# Designing a helical minibinder for PurQ

The target is PurQ, a subunit of bacterial phosphoribosylformylglycinamidine synthase, an enzyme of purine biosynthesis. The site mixes acidic and basic side chains with aromatic rings and aliphatic patches, spread across helices, strands and loops. A binder must cover the nonpolar surface while compensating the polar groups that it shields from water. All structures and binding effects here are model predictions, and experiments might show something different.

Target sequence: MKAGVIVYPGSNCDRDAFYALKLAGFKPYFVSTKDNLDNFELVILPGGFSYGDYLRPGAVSARESSNVKKFAENGGFVLGICNGFQILVEMGLLPGGLLQNKNGKFICETVELEVVNNETPFTLMYKKGEVIKLPIAHGFGRYVIDKQPNVVFKYKEDVNGSEQNIAGIINGNILGMMPHPERAVEKILGSDDGIKLFKSLYEYIRGGKK

Starting binder, 76 residues: SRSERYYRQLMEAHRKLERKFPGDPVLARLKKNLEAVRGKSVDQQRRAFYQAVWEAMASNPALAMEMEGAAGEINR

Predicted complex (target, then binder):
């Protein structure tokens, strides 16, 4: 099963996403915003952008990602992580907005999340209400609601001012989240609570190809 | 080996950063984390370095900028 990792200028988590996909059993490929995506089961929009995207996070990358929008609209699975979530919102594939953190500070820490919906393709291996530990690193992670989304993850604490403590949302085949599951796939540098997200999707797609 | 060569590049960058930002807590943790992943893959070592970049973005943005410059020179 092939999975694409979009390479955006300035991204530094694309290799983490590639590795997480490999651990979960996908065949990962680095792809560009201009590549044909028809042969992929999953496309990841990675995060980890540095200082360069401060005025309207994801707006430029969203304009350059028309292949991703087409792929998603054709029923392809899409995961947007951190800046990738911002891109999905800017493309109109996910509802709401992502604004500057409450108090204007960049936040870097490991946080606890609740898995509030374990009945999605990305969350089948989690228990409902399971508390997981994932790293966050962002300056524009404050989620604001324009219409009630399908919530998948909530922060246990108010970490950035996100409405309803929303950390991750789903729209059909499209998941967006601010925490970094791709950086929590092995215990050596922290949590491995993120690996089940990638394995859940792998098993969902494999089981659905009957 | 490629992994050991990459480790040495990261540790050299760390030494240069320590001279510019002596006693910085992010750099102290970076040293420990890099030593813990010596002999591991290039990707695991890179992950440790970029985790420190993000910690510096929160505590010392000038350090974060210098660290990203160093990563670019190593041809990540």
């Amino acid at each position: 099963m092939k999975a694409g990792v979009i390479v955006y200028p300035g991204s530094n988590c694309d290799r983490d996403a590639f590795y997480a996909l490999k651990l979960a059993g996908f065949k990962p490929y680095f792809v560009s915003t201009k590549d044909n995506l028809d042969n992929f089961e999953l496309v990841i929009l990675p995060g980890g952008f540095s200082y360069g995207d401060y005025l309207r996070p994801g707006a430029v990358s969203a304009r350059e990602s028309s292949n991703v929008k087409k792929f998603a609209e054709n029923g392809g699975f899409v995961l947007g992580i951190c800046n990738g979530f911002q891109i999905l919102v800017e493309m109109g594939l996910l509802p709401g907005g992502l604004l500057q953190n409450k108090n204007g500070k960049f936040i870097c820490e490991t946080v606890e999340l609740e898995v509030v919906n374990n009945e999605t393709p990305f969350t089948l291996m989690y228990k409902k209400g399971e508390v997981i530990k994932l790293p966050i690193a962002h300056g524009f992670g404050r989620y604001v609601i324009d219409k009630q989304p399908n919530v998948v993850f909530k922060y246990k604490e108010d970490v950035n001012g996100s409405e309803q403590n929303i950390a991750g949302i789903i729209n059909g085949n499209i998941l967006g989240m601010m925490p970094h599951p791709e950086r929590a796939v092995e215990k050596i540098l922290g949590s491995d609570d993120g690996i089940k997200l990638f394995k859940s999707l792998y098993e969902y797609i494999r089981g659905g190809k009957k | 080996s490629r992994s050991e060569r990459y480790y040495r590049q990261l540790m050299e960058a760390h030494r240069k950063l320590e001279r510019k930002f002596p006693g910085d807590p992010v750099l102290a943790r970076l040293k420990k984390n890099l030593e813990a992943v010596r002999g591991k893959s290039v990707d695991q070592q890179r992950r440790a370095f970029y985790q420190a970049v993000w910690e510096a973005m929160a505590s010392n943005p000038a350090l974060a900028m210098e660290m990203e410059g160093a990563a670019g020179e190593i041809n990540r």

The binder's third helix supplies most of the starting interface, with its second and fourth helices on either side. Each trial is compared with the baseline, the best design up to that point.

## 1. A64L

Binder A64, in the fourth helix, has no steady contact with the target. With leucine here, predicted affinity is lower, and the baseline stands. The variant cannot be placed reliably on PurQ. The larger side chain may disturb the binder's own packing, but the contacts offer no explanation.

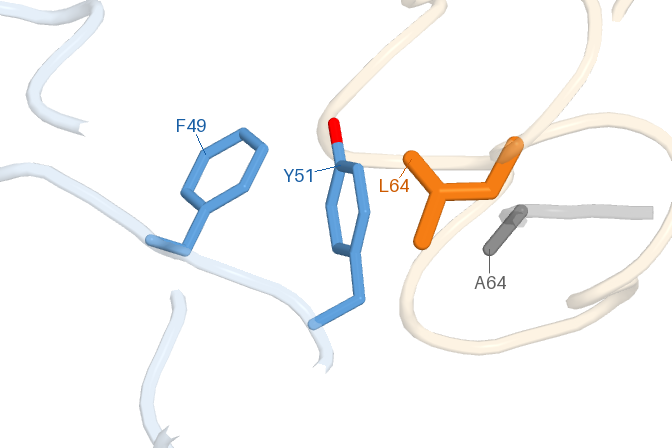
Binder change A64L near target F49 and Y51, with the old side chain in gray, the new one in orange and target residues in blue. In every panel, a dashed line is a polar contact in that particular model; the text goes by what most predictions agree on, which may be fewer bonds.

## 2. V37E

In the binder's second helix, V37 rests against target L189. Glutamate is expected to reduce affinity, so valine stays. No dependable binding geometry emerges. A plausible reason is that a carboxylate beside leucine loses hydration without gaining a polar partner.

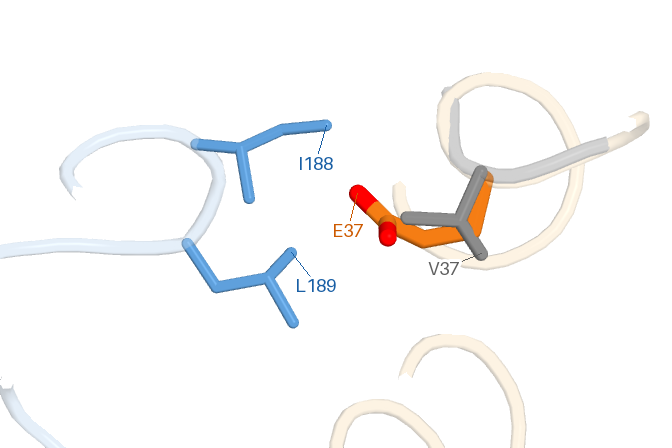
V37E laid onto the baseline pose, with target I188 and L189.

## 3. Y50L

Binder Y50, in the third helix, lies against target N12. Leucine leaves predicted affinity essentially unchanged and is not adopted. It still meets N12, while binder M57 gains contact with target F49. The tyrosine hydroxyl therefore seems dispensable.

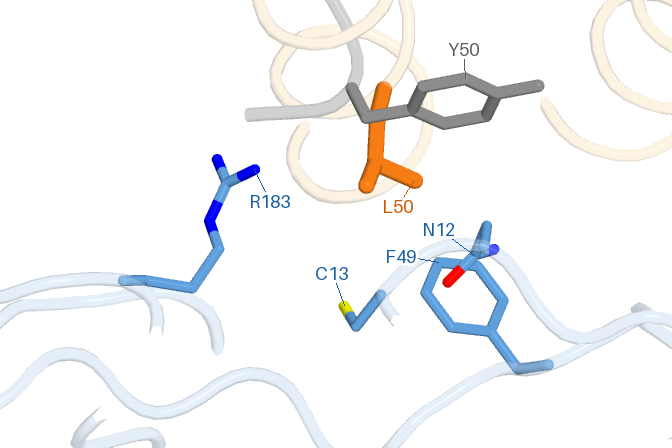
Y50L with target N12, C13, F49 and R183.

## 4. R76K

R76, the binder's C-terminal residue, has no persistent partner on PurQ. Predicted affinity is about the same with lysine, and the baseline is kept. K76 also stays clear of the target. The salt bridges from binder R46 to target D16 and from binder R47 to target E186 disappear, suggesting that these particular pairings can lapse at little cost.

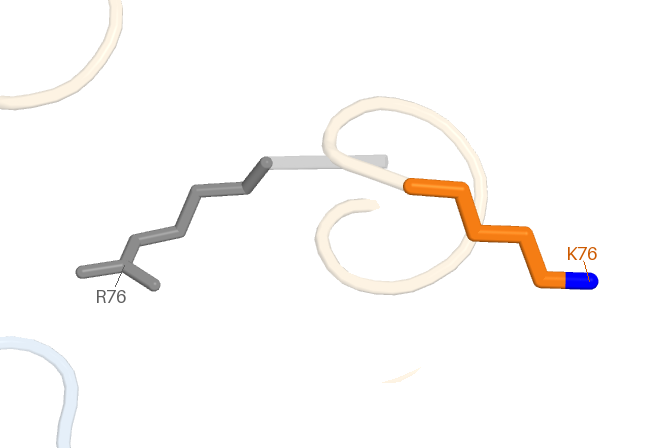
R76K, with the baseline binder laid onto the new pose and no target residue close enough to draw.

## 5. Y50T

Threonine replaces the binder tyrosine that lies on target N12. No appreciable shift in affinity is predicted, so tyrosine remains.

T50 only grazes target R183. Binder M57 picks up target F49, but binder R46 loses its hydrogen bond to the N12 backbone, and binder A58 and P61 part from target F106 and Y51, respectively. The interface apparently accommodates a small residue here.

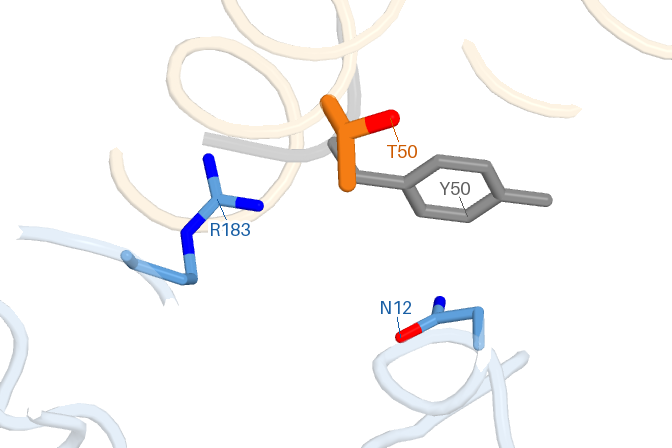
Y50T with target N12 and R183.

## 6. R46T

Binder R46, in the third helix, forms a salt bridge with target D16 and a hydrogen bond to the backbone of N12, while lying against the like-charged R15. With threonine, predicted affinity is lower, and the change is dropped.

The model finds no convincing placement. The salt bridge and hydrogen bond have each lapsed harmlessly before, so the cost may come from losing all of arginine's interactions together, or from threonine's weaker helix propensity.

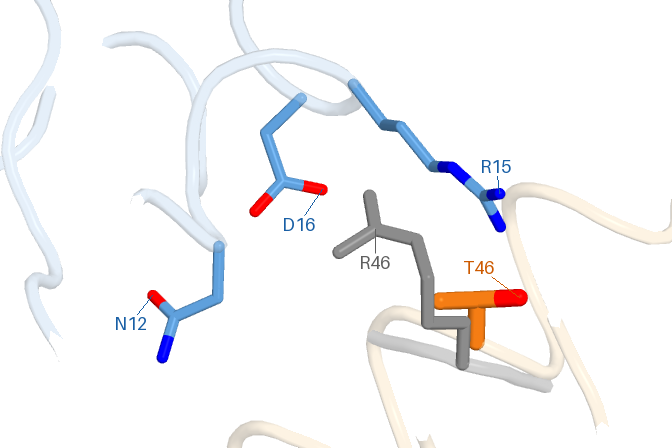
R46T with target N12, R15 and D16.

## 7. Q51Y

Binder Q51, also in the third helix, hydrogen-bonds to target R183. Tyrosine is expected to reduce affinity and is not retained. The complex has no well-defined pose. The ring may give up the amide's interaction without finding a good fit of its own.

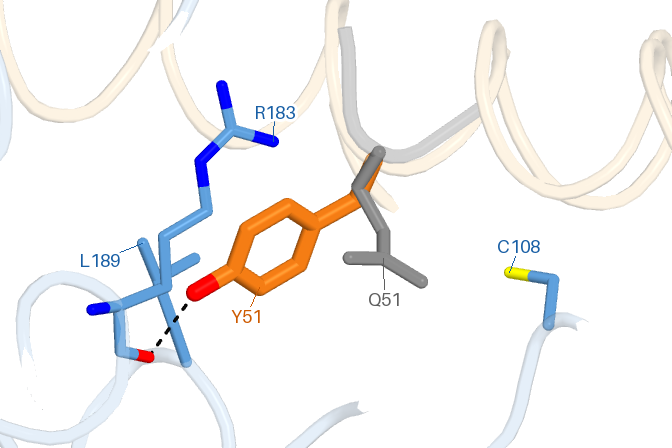
Q51Y with target C108, R183 and L189.

## 8. Y50W

Binder Y50, still resting on target N12, now becomes tryptophan. Predicted affinity is higher, and this variant becomes the baseline.

W50 has the same partner, so the contacts alone do not explain the gain. The broad indole may cover the asparagine more fully, a benefit that tyrosine, leucine and threonine would all miss.

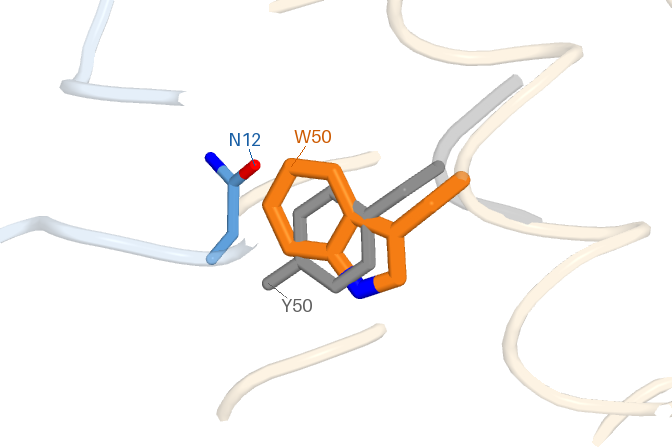
Y50W with target N12.

## 9. Q51N

In the new baseline, binder Q51 only brushes target C108 and R183. Shortening it to asparagine is expected to reduce affinity sharply, and glutamine is kept.

No reliable pose is found. Such light contacts hardly account for so large a loss. Asparagine has less reach and suits helices poorly, which could matter in the main binding helix.

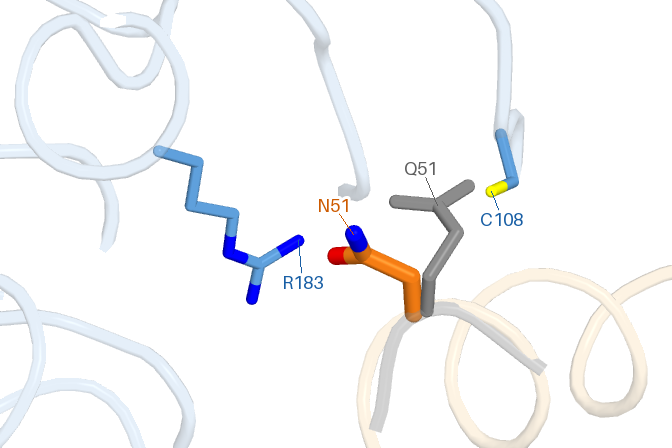
Q51N laid onto the baseline pose, with target C108 and R183.

## 10. Q51W

Tryptophan takes the place of the same binder glutamine, with its glancing contacts to target C108 and R183. Predicted affinity is much higher, and the change joins Y50W in the baseline.

W51 lies across target strand residues C108, E109 and P135. Binder R47 also gains contact with target D16 and a backbone hydrogen bond with R183, although it comes close to that residue's positive charge. The fused rings probably cover a patch that the amides cannot fill. Aromaticity alone seems insufficient, given the tyrosine result, though that trial preceded Y50W.

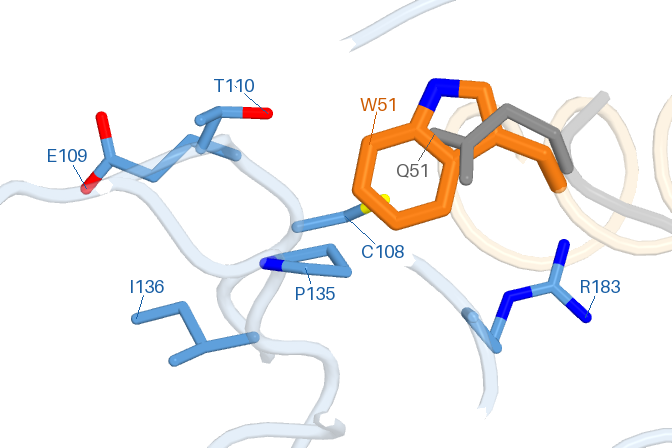
Q51W with target C108, E109, T110, P135, I136 and R183.

## 11. Q44L/R47I

Both changes fall in the binder's third helix. Q44 hydrogen-bonds to target E186 and touches I188. R47 forms a salt bridge with target D16 and lies along R183, with which it shares a backbone hydrogen bond. For the pair, predicted affinity is much lower, and neither change is kept.

L44 meets target Y19, E186 and L189. I47 touches D16 and L189 and preserves the backbone bond, but cannot form the salt bridge. Binder N33 and V37 leave target L189, and binder D43 trades its salt bridge with target R15 for contact with Y19. Covering D16 without a countercharge is a likely penalty, though the trial does not separate the changes.

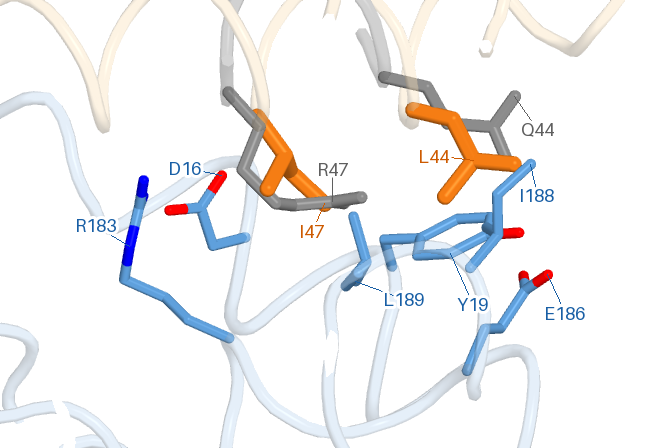
Q44L/R47I with target D16, Y19, R183, E186, I188 and L189.

## 12. Q44L/E68Q

Leucine again replaces binder Q44, the partner of target E186 and I188. In the binder's fourth helix, glutamine replaces E68, which touches target S50 and Y51 and hydrogen-bonds to the Y51 backbone. The combination is expected to enhance affinity, and both changes enter the baseline.

L44 settles against target I188 and L189, a natural aliphatic match. Q68 keeps the contact and backbone bond with target Y51 without carrying a charge. Binder D43 gains contact with target R15, and binder W54 exchanges target H180 for F106. Either change could supply the gain, but the tolerance for leucine here points toward R47I as the main liability in trial 11.

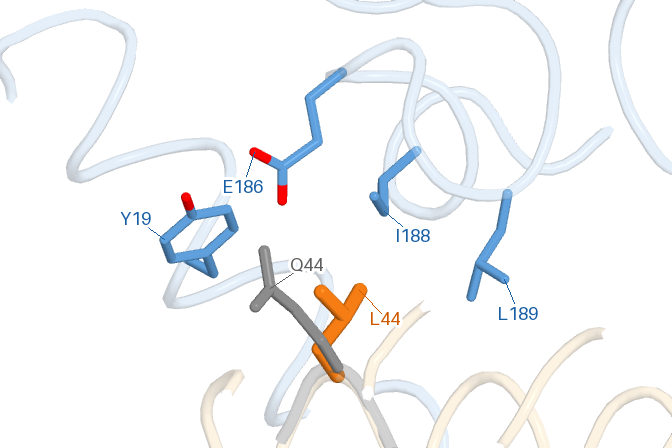
Q44L with target Y19, E186, I188 and L189.

## 13. A58L/Q68V

Binder A58, in the third helix, sits against target F106, while binder Q68 touches target Y51 and bonds to its backbone. With leucine and valine in their places, predicted affinity is far lower, so the baseline holds.

The variant has no trustworthy docked arrangement. Leucine may crowd F106, and valine's side chain cannot hydrogen-bond. Either or both could be responsible.

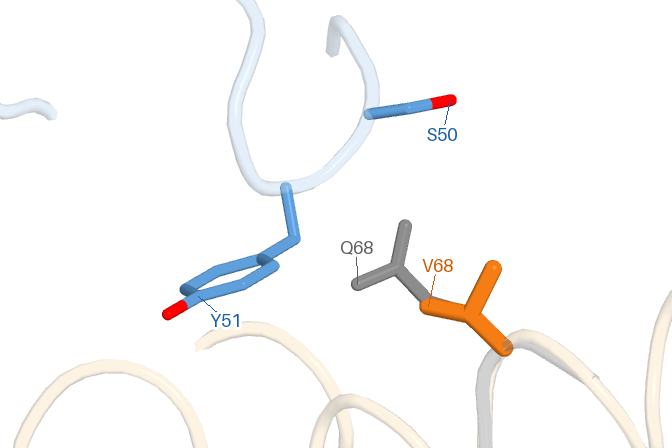
Q68V laid onto the baseline pose, with target S50 and Y51.

## 14. L44M/Q68F

Methionine replaces binder L44, which covers target I188 and L189, and phenylalanine replaces binder Q68, the partner of target Y51. Together they are expected to reduce affinity greatly, and both are discarded.

M44 retains only I188. F68 meets target F49 instead of Y51, forfeiting the backbone bond, and binder R47 loses its salt bridge to target E186. This trial and the previous one are consistent with a need for a polar side chain at 68, but neither isolates that position.

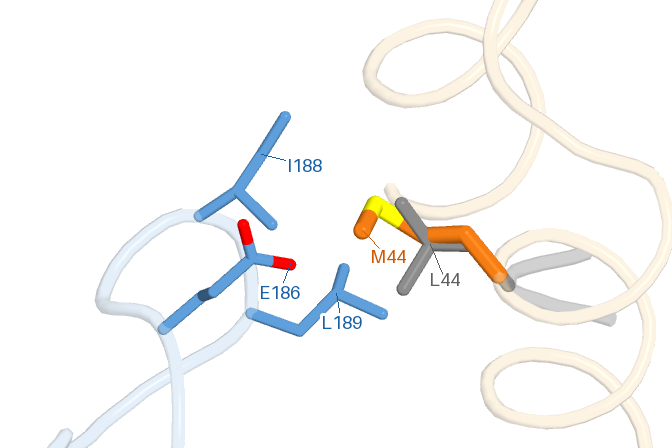
L44M with target E186, I188 and L189.

## 15. W54L

Binder W54, in the third helix, nestles among target C13, G48, F106, C108, A137 and R183. Predicted affinity is much lower with leucine, so tryptophan stays.

L54 reaches only target F49 and A137. Binder W51 gains target R183 but loses E109, and binder D43 and R47 no longer lie against target R15 and R183, respectively. Leucine probably underfills the pocket, letting the neighbouring side chains shift.

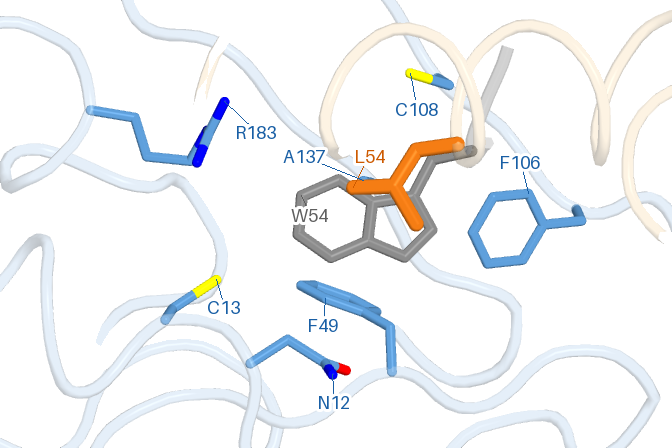
W54L with target N12, C13, F49, F106, C108, A137 and R183.

## The resulting design

The best design is Q44L/Y50W/Q51W/E68Q, from trial 12. Its predicted affinity is much higher than that of the starting binder, and its interface is modelled with confidence.

Final sequence: SRSERYYRQLMEAHRKLERKFPGDPVLARLKKNLEAVRGKSVDLQRRAFWWAVWEAMASNPALAMEMQGAAGEINR

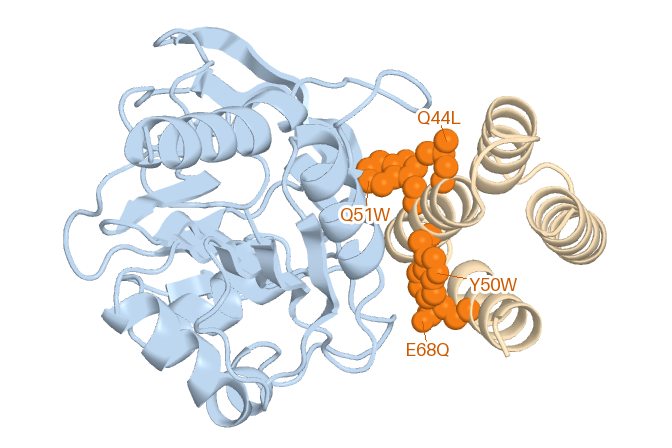
The final complex, with the target in pale blue, the binder in pale orange and side chains that differ from the start as orange spheres.

## What PurQ wants from a binder

The predictions favor a cluster of tryptophans on the binder's third helix: W54 in the pocket around target C13, F106 and A137, W51 across target C108, E109 and P135, and W50 over target N12. Position 50 tolerates smaller residues, whereas leucine at 54 and asparagine or tyrosine at 51 are disfavored.

Around this core, they favor aliphatic binder residues at 37 and 44, beside target L189 and I188, and arginines at 46 and 47, near the target's charged patch around D16. Alanine at 58 against target F106 and glutamine at 68 beside the target Y51 backbone are also preferred, although the evidence for 44, 47, 58 and 68 comes from paired changes.

The predictions argue against glutamate at binder position 37, threonine at 46 and leucine at 64, and more tentatively against nonpolar replacements at 47 and 68. Added hydrophobic surface appears to help only where its shape fits and nearby polar groups remain satisfied.